# A minibinder meets a VOC family protein

A tryptophan sits on a loop of our target, a VOC family protein, right beside a phenylalanine. The site extends from this aromatic pair across strands rich in nonpolar side chains to loops carrying lysines and acids. Facing it is a helical minibinder of 84 residues.

Target sequence: MQLTPYIFFYGRCEEALQFYRSVLGGSYELTRNTELPSEYAVDPASANKIMHAKFEAPGVAFMASDGGKSKSVDPEEGNISLALDVPDAAEGERVFAALGAGGVTTMPLGKAFWGGRFGIVQDRFGTEWMVTTP

Starting binder: MSEEEKRRAELKRLLERQVKMYRELAKKDPKMKEEYEFEANFREYLLWRLPYYSDEDVKYMLKLGGEFSPEEQMLLLFFRKMRQ

The predicted pose of the binder on its target:
């Protein structure tokens, strides 16, 4: 039995994965709804939605999708929080600032009582990041 | 206002006063500036989270008077709750 992190984006999955690759490096694989058999008619608005995606970068792995109509999630409660440890302080500052562009910094990256620096940001896709650096 | 709503409002005012206090302490004490800024930043994060805390969490934070041990701060940051 394994737990696998999964993130729902509700239409912005591919855009989010491109952004994460630009910040973290790595790669992703995705399967679109347009890969379903044509006899199963698909709403044109859903045709380009990501059915399933897998993101991998050094020390970072998760799965994602745009979800379907079958479930609703309260976006204000969020759908995941990701803890990111960045061992280089300058890279941690860059990553934190880049993730926060167009988002909301809920705790600025600053000195923590346990040592190092810590901050919390919600990116423009609604994903919460807890960043730790030296 | 229900009793739950009163408690949530009380905690909000307490945390807001503490943010102001720690920001002022940070201005007055360069040696402790970063520590006081953390205390203020932490309480602003709690204010942002306040609508999502259960009434039981709100009661416990009020019991503590907004005074959090390092362990309690870790629980609130990384597990979003005071107790199981």
């Amino acid at each position: 039995m394994q737990l696998t992190p999964y993130i729902f984006f509700y239409g912005r999955c591919e855009e989010a994965l491109q952004f994460y690759r630009s910040v973290l490096g790595g790669s992703y694989e995705l399967t679109r709804n347009t890969e379903l058999p044509s006899e199963y008619a698909v709403d044109p608005a859903s045709a380009n939605k990501i059915m399933h995606a897998k993101f991998e970068a050094p020390g970072v792995a998760f799965m994602a999708s745009d979800g379907g109509k079958s479930k609703s999630v309260d976006p204000e409660e969020g759908n995941i929080s990701l803890a990111l440890d960045v061992p280089d302080a300058a890279e941690g500052e860059r990553v934190f600032a880049a993730l926060g562009a167009g988002g909301v910094t809920t705790m600025p990256l600053g000195k923590a009582f346990w040592g190092g620096r810590f901050g919390i940001v919600q990116d423009r896709f609604g994903t919460e990041w807890m960043v730790t650096t030296p | 206002m229900s009793e739950e709503e009163k408690r949530r409002a009380e905690l909000k005012r307490l945390l807001e006063r503490q943010v102001k206090m720690y920001r002022e302490l940070a201005k007055k004490d360069p040696k402790m500036k970063e520590e006081y800024e953390f205390e203020a930043n932490f309480r602003e994060y709690l204010l942002w989270r306040l609508p999502y805390y259960s009434d039981e969490d709100v009661k416990y934070m009020l019991k503590l008077g907004g005074e959090f041990s390092p362990e309690e701060q870790m629980l609130l940051l990384f597990f979003r709750k005071m107790r199981q």

Every structure and binding effect here is predicted by computation, not measured. A script chooses the mutations, always in the binder, and applies them to the best design so far, which we call the parent.

## Helix 2 and the start of helix 4

Tyr52 to Phe, together with Pro70 to Glu, is predicted to render the binder far more potent, and this design becomes the parent. Position 52, on helix 2, loses its hydroxyl but still lies against the target's Glu76 and Glu77. Position 70, on helix 4, still touches the target's Phe113. These unchanged contacts don't explain the gain or tell us which mutation supplies it.

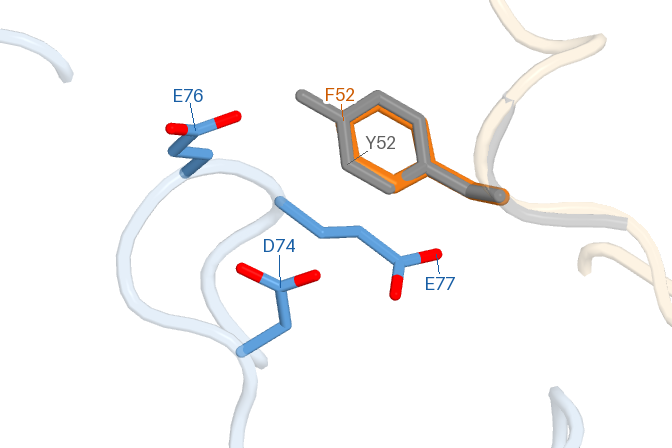
Tyr52 to Phe near target Glu76 and Glu77, with the old binder overlaid on the new pose, the old side chain gray, the new orange and the target blue. Throughout, dashed lines are the polar contacts of just the one model drawn; a bond that most other predictions lack is treated as absent in the text.

For Tyr45 to His, the computed interface is far worse than the parent's. Both rings reach from helix 2 to the target's Thr106 and Ile120, and histidine even adds a hydrogen bond to Thr106. Presumably that bond cannot make up for a smaller, more polar ring on a largely nonpolar surface.

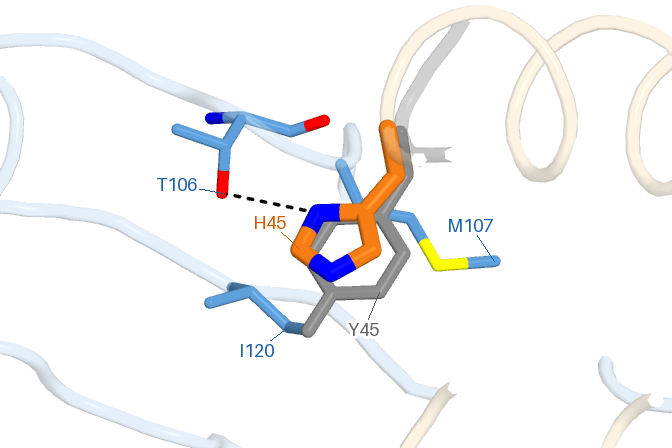
Tyr45 to His beside target Thr106, Met107 and Ile120.

## Helix 4, the tail and their neighbors

With Phe78 to Tyr and Lys81 to Leu in place, the binder is expected to underperform the parent by a wide margin. On helix 4, ring 78 keeps the target's Trp114, Phe118 and Met130 but loses Tyr6. In the tail, Leu81 touches the target's Met51 and Gly67 but lacks lysine's hydrogen bond to Asn33. Either that loss or a hydroxyl among greasy neighbors could be costly.

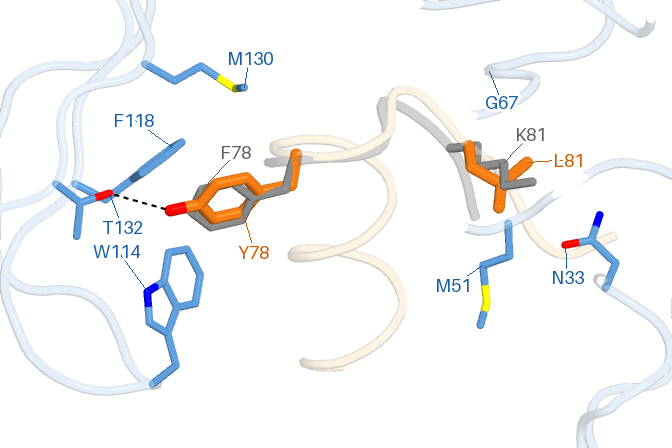
Phe78 to Tyr and Lys81 to Leu among target Asn33, Met51, Trp114 and Phe118.

Trp48 to Arg plus Phe78 to Ile makes the modelled binder much less potent. In the parent, Trp48 on helix 2 covers the target's Thr106 and Gln122, while Phe78 sits among target aromatics. The variant cannot be placed reliably, so we can only suspect that the lost ring surface matters.

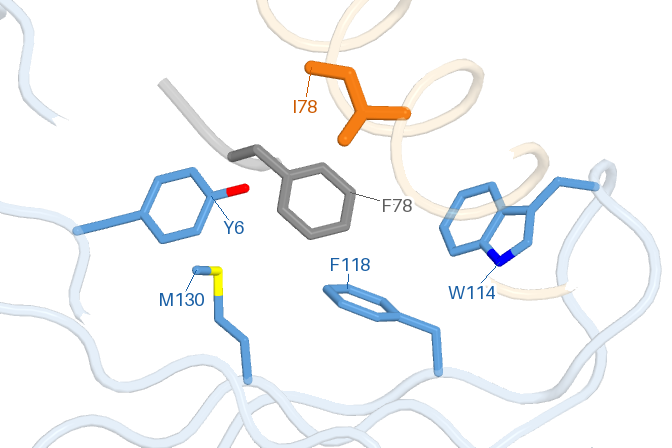
Phe78 to Ile, overlaid on the parent's pose, with target Tyr6, Trp114, Phe118 and Met130.

The predicted interface for Glu70 to Met with Arg80 to His is also far poorer. The parent's Glu70 touches target Phe113. Its Arg80, in the tail, leans on target Phe8, forms salt bridges with Glu77 and Glu128, and hydrogen bonds to the Gly78 backbone. A short, mostly neutral histidine seems ill suited to that job, but with paired mutations and no dependable pose, the cause stays open.

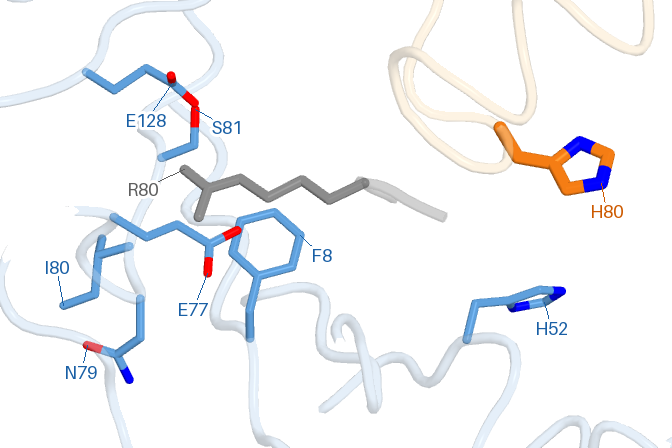
Arg80 to His, overlaid on the parent's pose, near target Phe8, Glu77 and Glu128.

## Polar contacts from helix 2 and the tail

Carrying Glu34 to Asp, Trp48 to His and Lys81 to Tyr, the binder is predicted to outperform the parent, and all three go forward. On helix 2, Asp34 makes a salt bridge with target Lys111, which the parent's glutamate only touches. His48 gives up target Gln122 but hydrogen bonds to the Thr106 backbone. Tyr81 keeps the target's Asn33 and Met51 and adds Ile50 and Gly67. Elsewhere, binder Tyr45 gains a backbone hydrogen bond with target Thr106, and binder Arg80 bonds to target Tyr10. No single mutation can claim the credit.

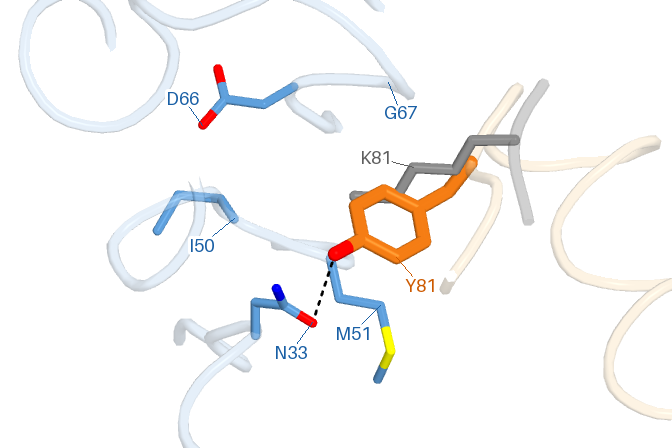
Lys81 to Tyr beside target Asn33, Ile50, Met51 and Gly67.

Asp34 to Glu, Phe52 to Tyr and Tyr81 to Ile together leave the binder far less potent in the prediction. Glu34 preserves the salt bridge to target Lys111. Tyr52, however, loses target Asp74 and a backbone hydrogen bond to Lys71, and Ile81 retains only target Gly67. That makes positions 52 and 81 the likelier causes.

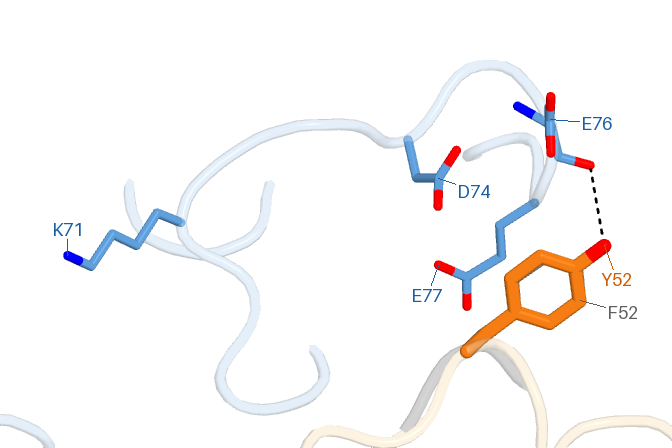
Phe52 to Tyr near target Lys71, Asp74, Glu76 and Glu77.

For Arg49 to Val, the modelled interface falls far below the parent's. The arginine extends from helix 2 to pair with the target's Glu77, whereas valine finds no lasting partner. Binder Arg80 also loses its links to target Tyr10, Glu77 and Gly78, suggesting that one arginine helps organize the other's network.

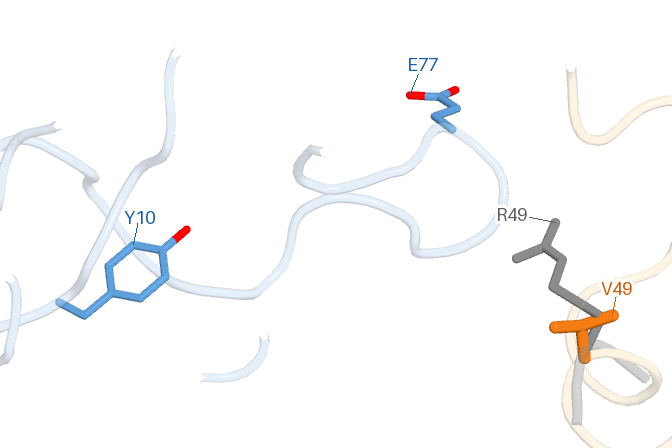
Arg49 to Val with target Tyr10 and Glu77.

## The ends of helix 4

With Arg80 to Met, the binder is expected to trail far behind the parent. Methionine is long and flexible, but it cannot replace arginine's salt bridges to the target's Glu77 and Glu128. No reliable bound arrangement emerges, so we infer that length alone is not enough.

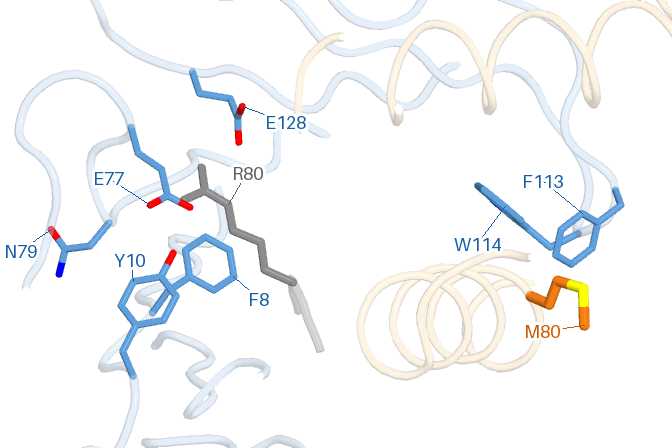
Arg80 to Met, overlaid on the parent's pose, near target Phe8, Tyr10, Glu77 and Glu128.

Glu70 to Pro leaves predicted potency about the same, and the parent keeps its glutamate. Either side chain rests against the target's Phe113. This reversal hints that Phe52 supplies the first design's gain, although the binder has changed since then.

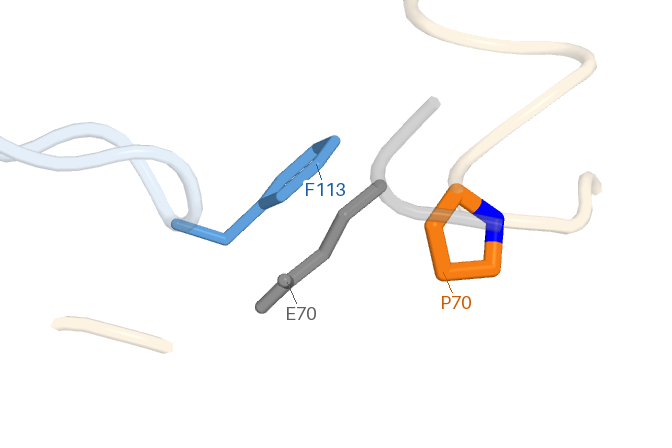
Glu70 to Pro beside target Phe113.

The computed interface for Arg80 to Val is much worse than the parent's, and the binder's placement becomes uncertain. A short, uncharged branch has no way to mimic arginine's bonds to the target's acids, Tyr10 and Gly78. Histidine, methionine and valine all fit the idea that this spot needs a positive hydrogen bond donor with reach.

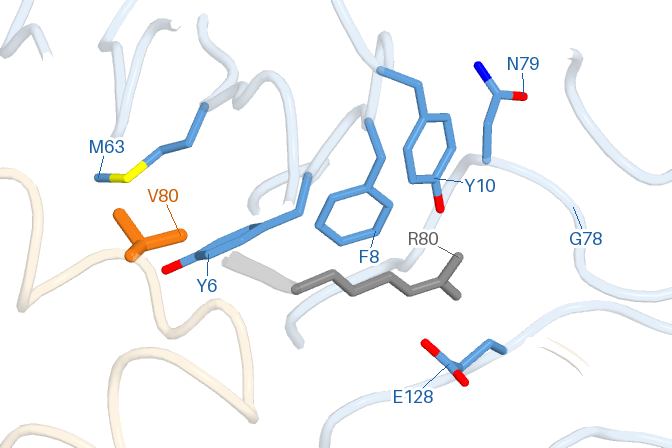
Arg80 to Val, overlaid on the parent's pose, near target Phe8, Tyr10, Gly78 and Glu128.

With Phe79 to Val in place, the modelled binder greatly underperforms the parent. At the end of helix 4, Phe79 nestles against the target's Tyr6, His52, Met63 and Ser65. Valine holds none of these steadily, the pose shifts, and binder Tyr45 and His48 lose their hydrogen bonds to target Thr106. The ring probably helps seat the whole binder.

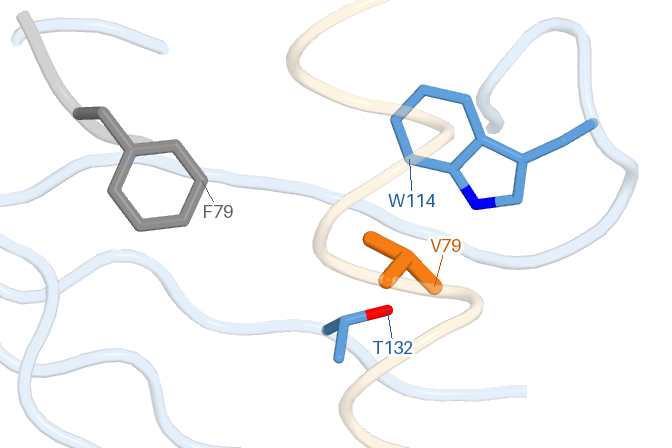
Phe79 to Val, with the old binder overlaid on the new pose, alongside target Trp114 and Thr132.

His48 to Arg combined with Phe79 to Arg sharply lowers predicted potency. Arg48 still touches target Thr106 but loses the hydrogen bond to its backbone, and Arg79 settles against nothing. Binder Phe78 also parts from target Tyr6. Bulk seems a poor substitute for a ring at 79, though either mutation may contribute.

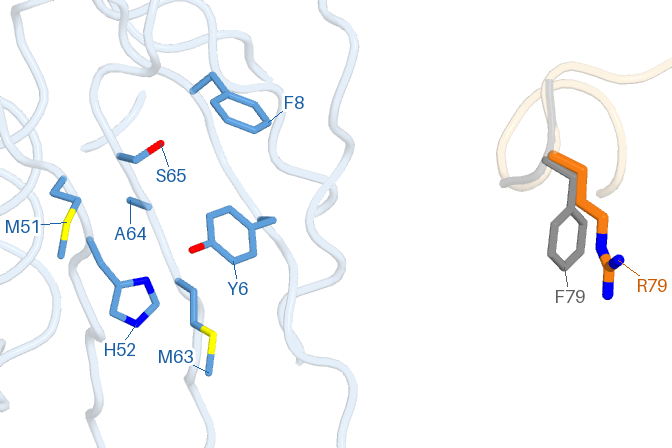
Phe79 to Arg among target Tyr6, His52, Met63 and Ser65.

## Around the target's Lys69

For Gln84 to Asp, the predicted interface is better than the parent's, and this becomes the new parent. Glutamine at the binder's tip has no stable partner. Aspartate forms a salt bridge with target Lys49, touches Lys69, and hydrogen bonds to the backbones of Gly68 and Ser70. Binder Ser54 also gains a bond to target Lys69. Fastening the tail apparently outweighs both the like charge of nearby target Asp43 and some lost packing along helix 4.

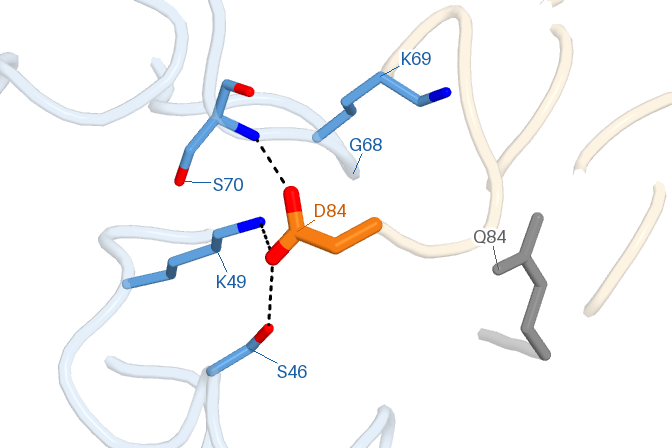
Gln84 to Asp, with the old binder overlaid on the new pose, near target Lys49, Gly68, Lys69 and Ser70.

With Asp57 to Asn, the binder is expected to underperform the parent. The aspartate on helix 3 forms a salt bridge with the target's Lys69. Asparagine, similar in size but neutral, keeps no regular contact, and binder Ser54 lets go of that lysine too. Charge looks like the important property here.

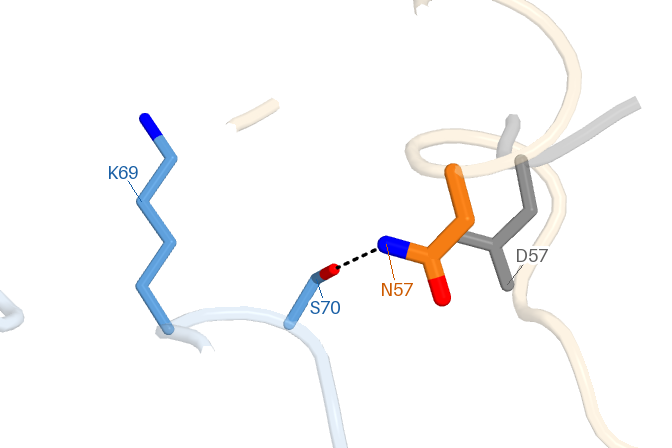
Asp57 to Asn beside target Lys69 and Ser70.

## The target's aromatic and flanking loops

Phe38 to Ala renders the binder far less potent in the model. From helix 2, the ring fits against the target's Met107, Ala112, Phe113 and Trp114, our opening tryptophan. Alanine touches only target Lys111, whose salt bridge switches from binder Asp34 to Glu35. That exchange seemingly cannot repay the lost hydrophobic burial.

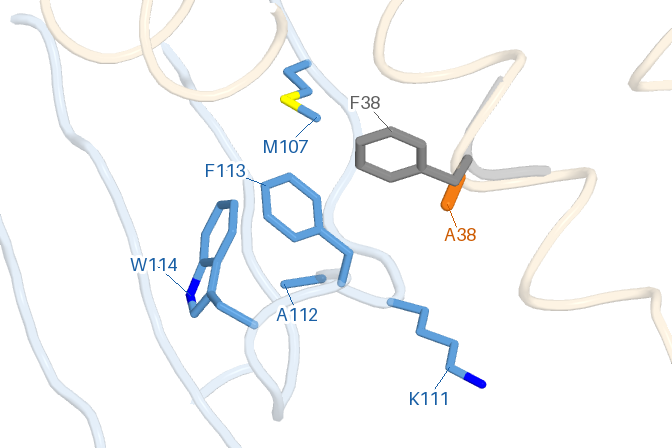
Phe38 to Ala among target Met107, Lys111, Phe113 and Trp114.

The computed interface for Arg23 to Phe with Met74 to Leu is worse than the parent's. On helix 1, Arg23 only grazes target Pro108, and phenylalanine makes no persistent contact. On helix 4, Leu74 meets target Phe113 and Trp114, as methionine does. Other contacts come and go, leaving no clear explanation.

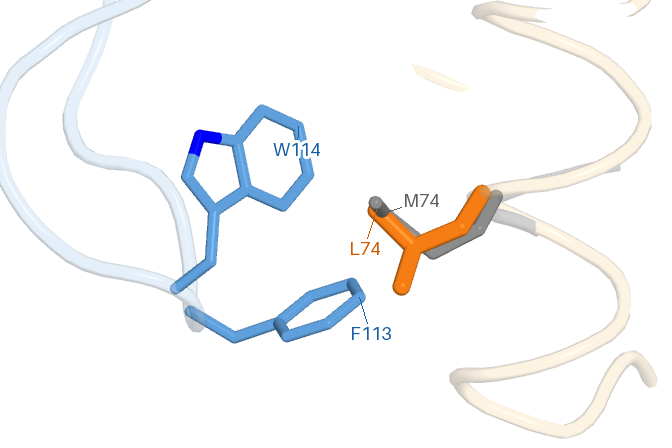
Met74 to Leu against target Phe113 and Trp114.

With Glu71 to Tyr and Arg83 to Asp in place, the binder is predicted to fall far short of the parent. The parent's Glu71, on helix 4, rests on target Tyr40, and its Arg83 pairs backbone to backbone with target Gly68. Another acid beside binder Asp84 might unsettle the tail, but without a trustworthy pose we cannot blame either mutation.

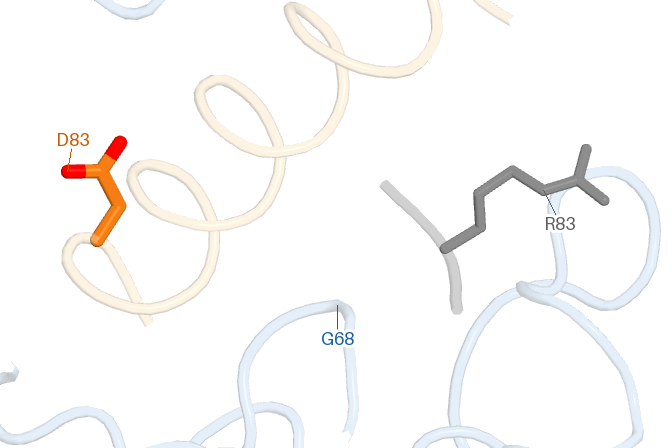
Arg83 to Asp, overlaid on the parent's pose, beside target Gly68.

## What this target wants

The best design carries Glu34 to Asp, Trp48 to His, Tyr52 to Phe, Pro70 to Glu, Lys81 to Tyr and Gln84 to Asp. Its interface is modelled with confidence, and it is predicted to bind far better than the starting design.

Final binder: MSEEEKRRAELKRLLERQVKMYRELAKKDPKMKDEYEFEANFREYLLHRLPFYSDEDVKYMLKLGGEFSEEEQMLLLFFRYMRD

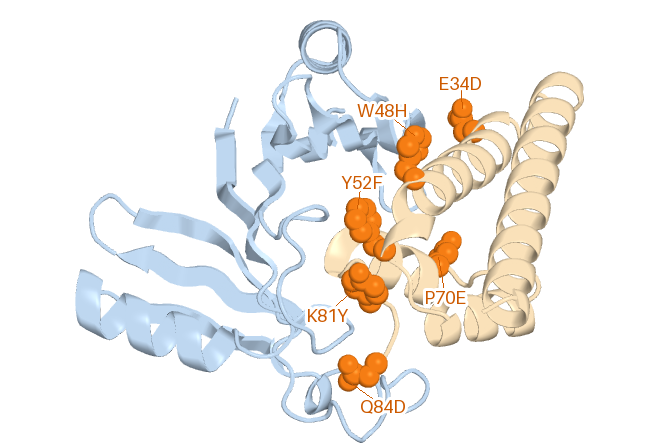
The final complex, with the target pale blue, the binder pale orange and the side chains changed from the start as orange spheres.

The predictions favor an aromatic core on the binder: Phe38 and Phe78 against the target's Trp114, Tyr45 over its Thr106 and Ile120, and Phe79 beside its Ser65. Around that core they favor matched charges, with binder Arg49 facing target Glu77, Arg80 facing Glu128, Asp57 facing Lys69 and Asp84 facing Lys49.

The binder's Asp34, His48, Phe52 and Tyr81 belong to favored combinations, though none is tested alone, and position 70 accepts glutamate or proline. The predictions argue against shrinking the core rings, making them more polar, or neutralizing the charged anchors. An added hydrogen bond or salt bridge looks most useful when that core stays in place.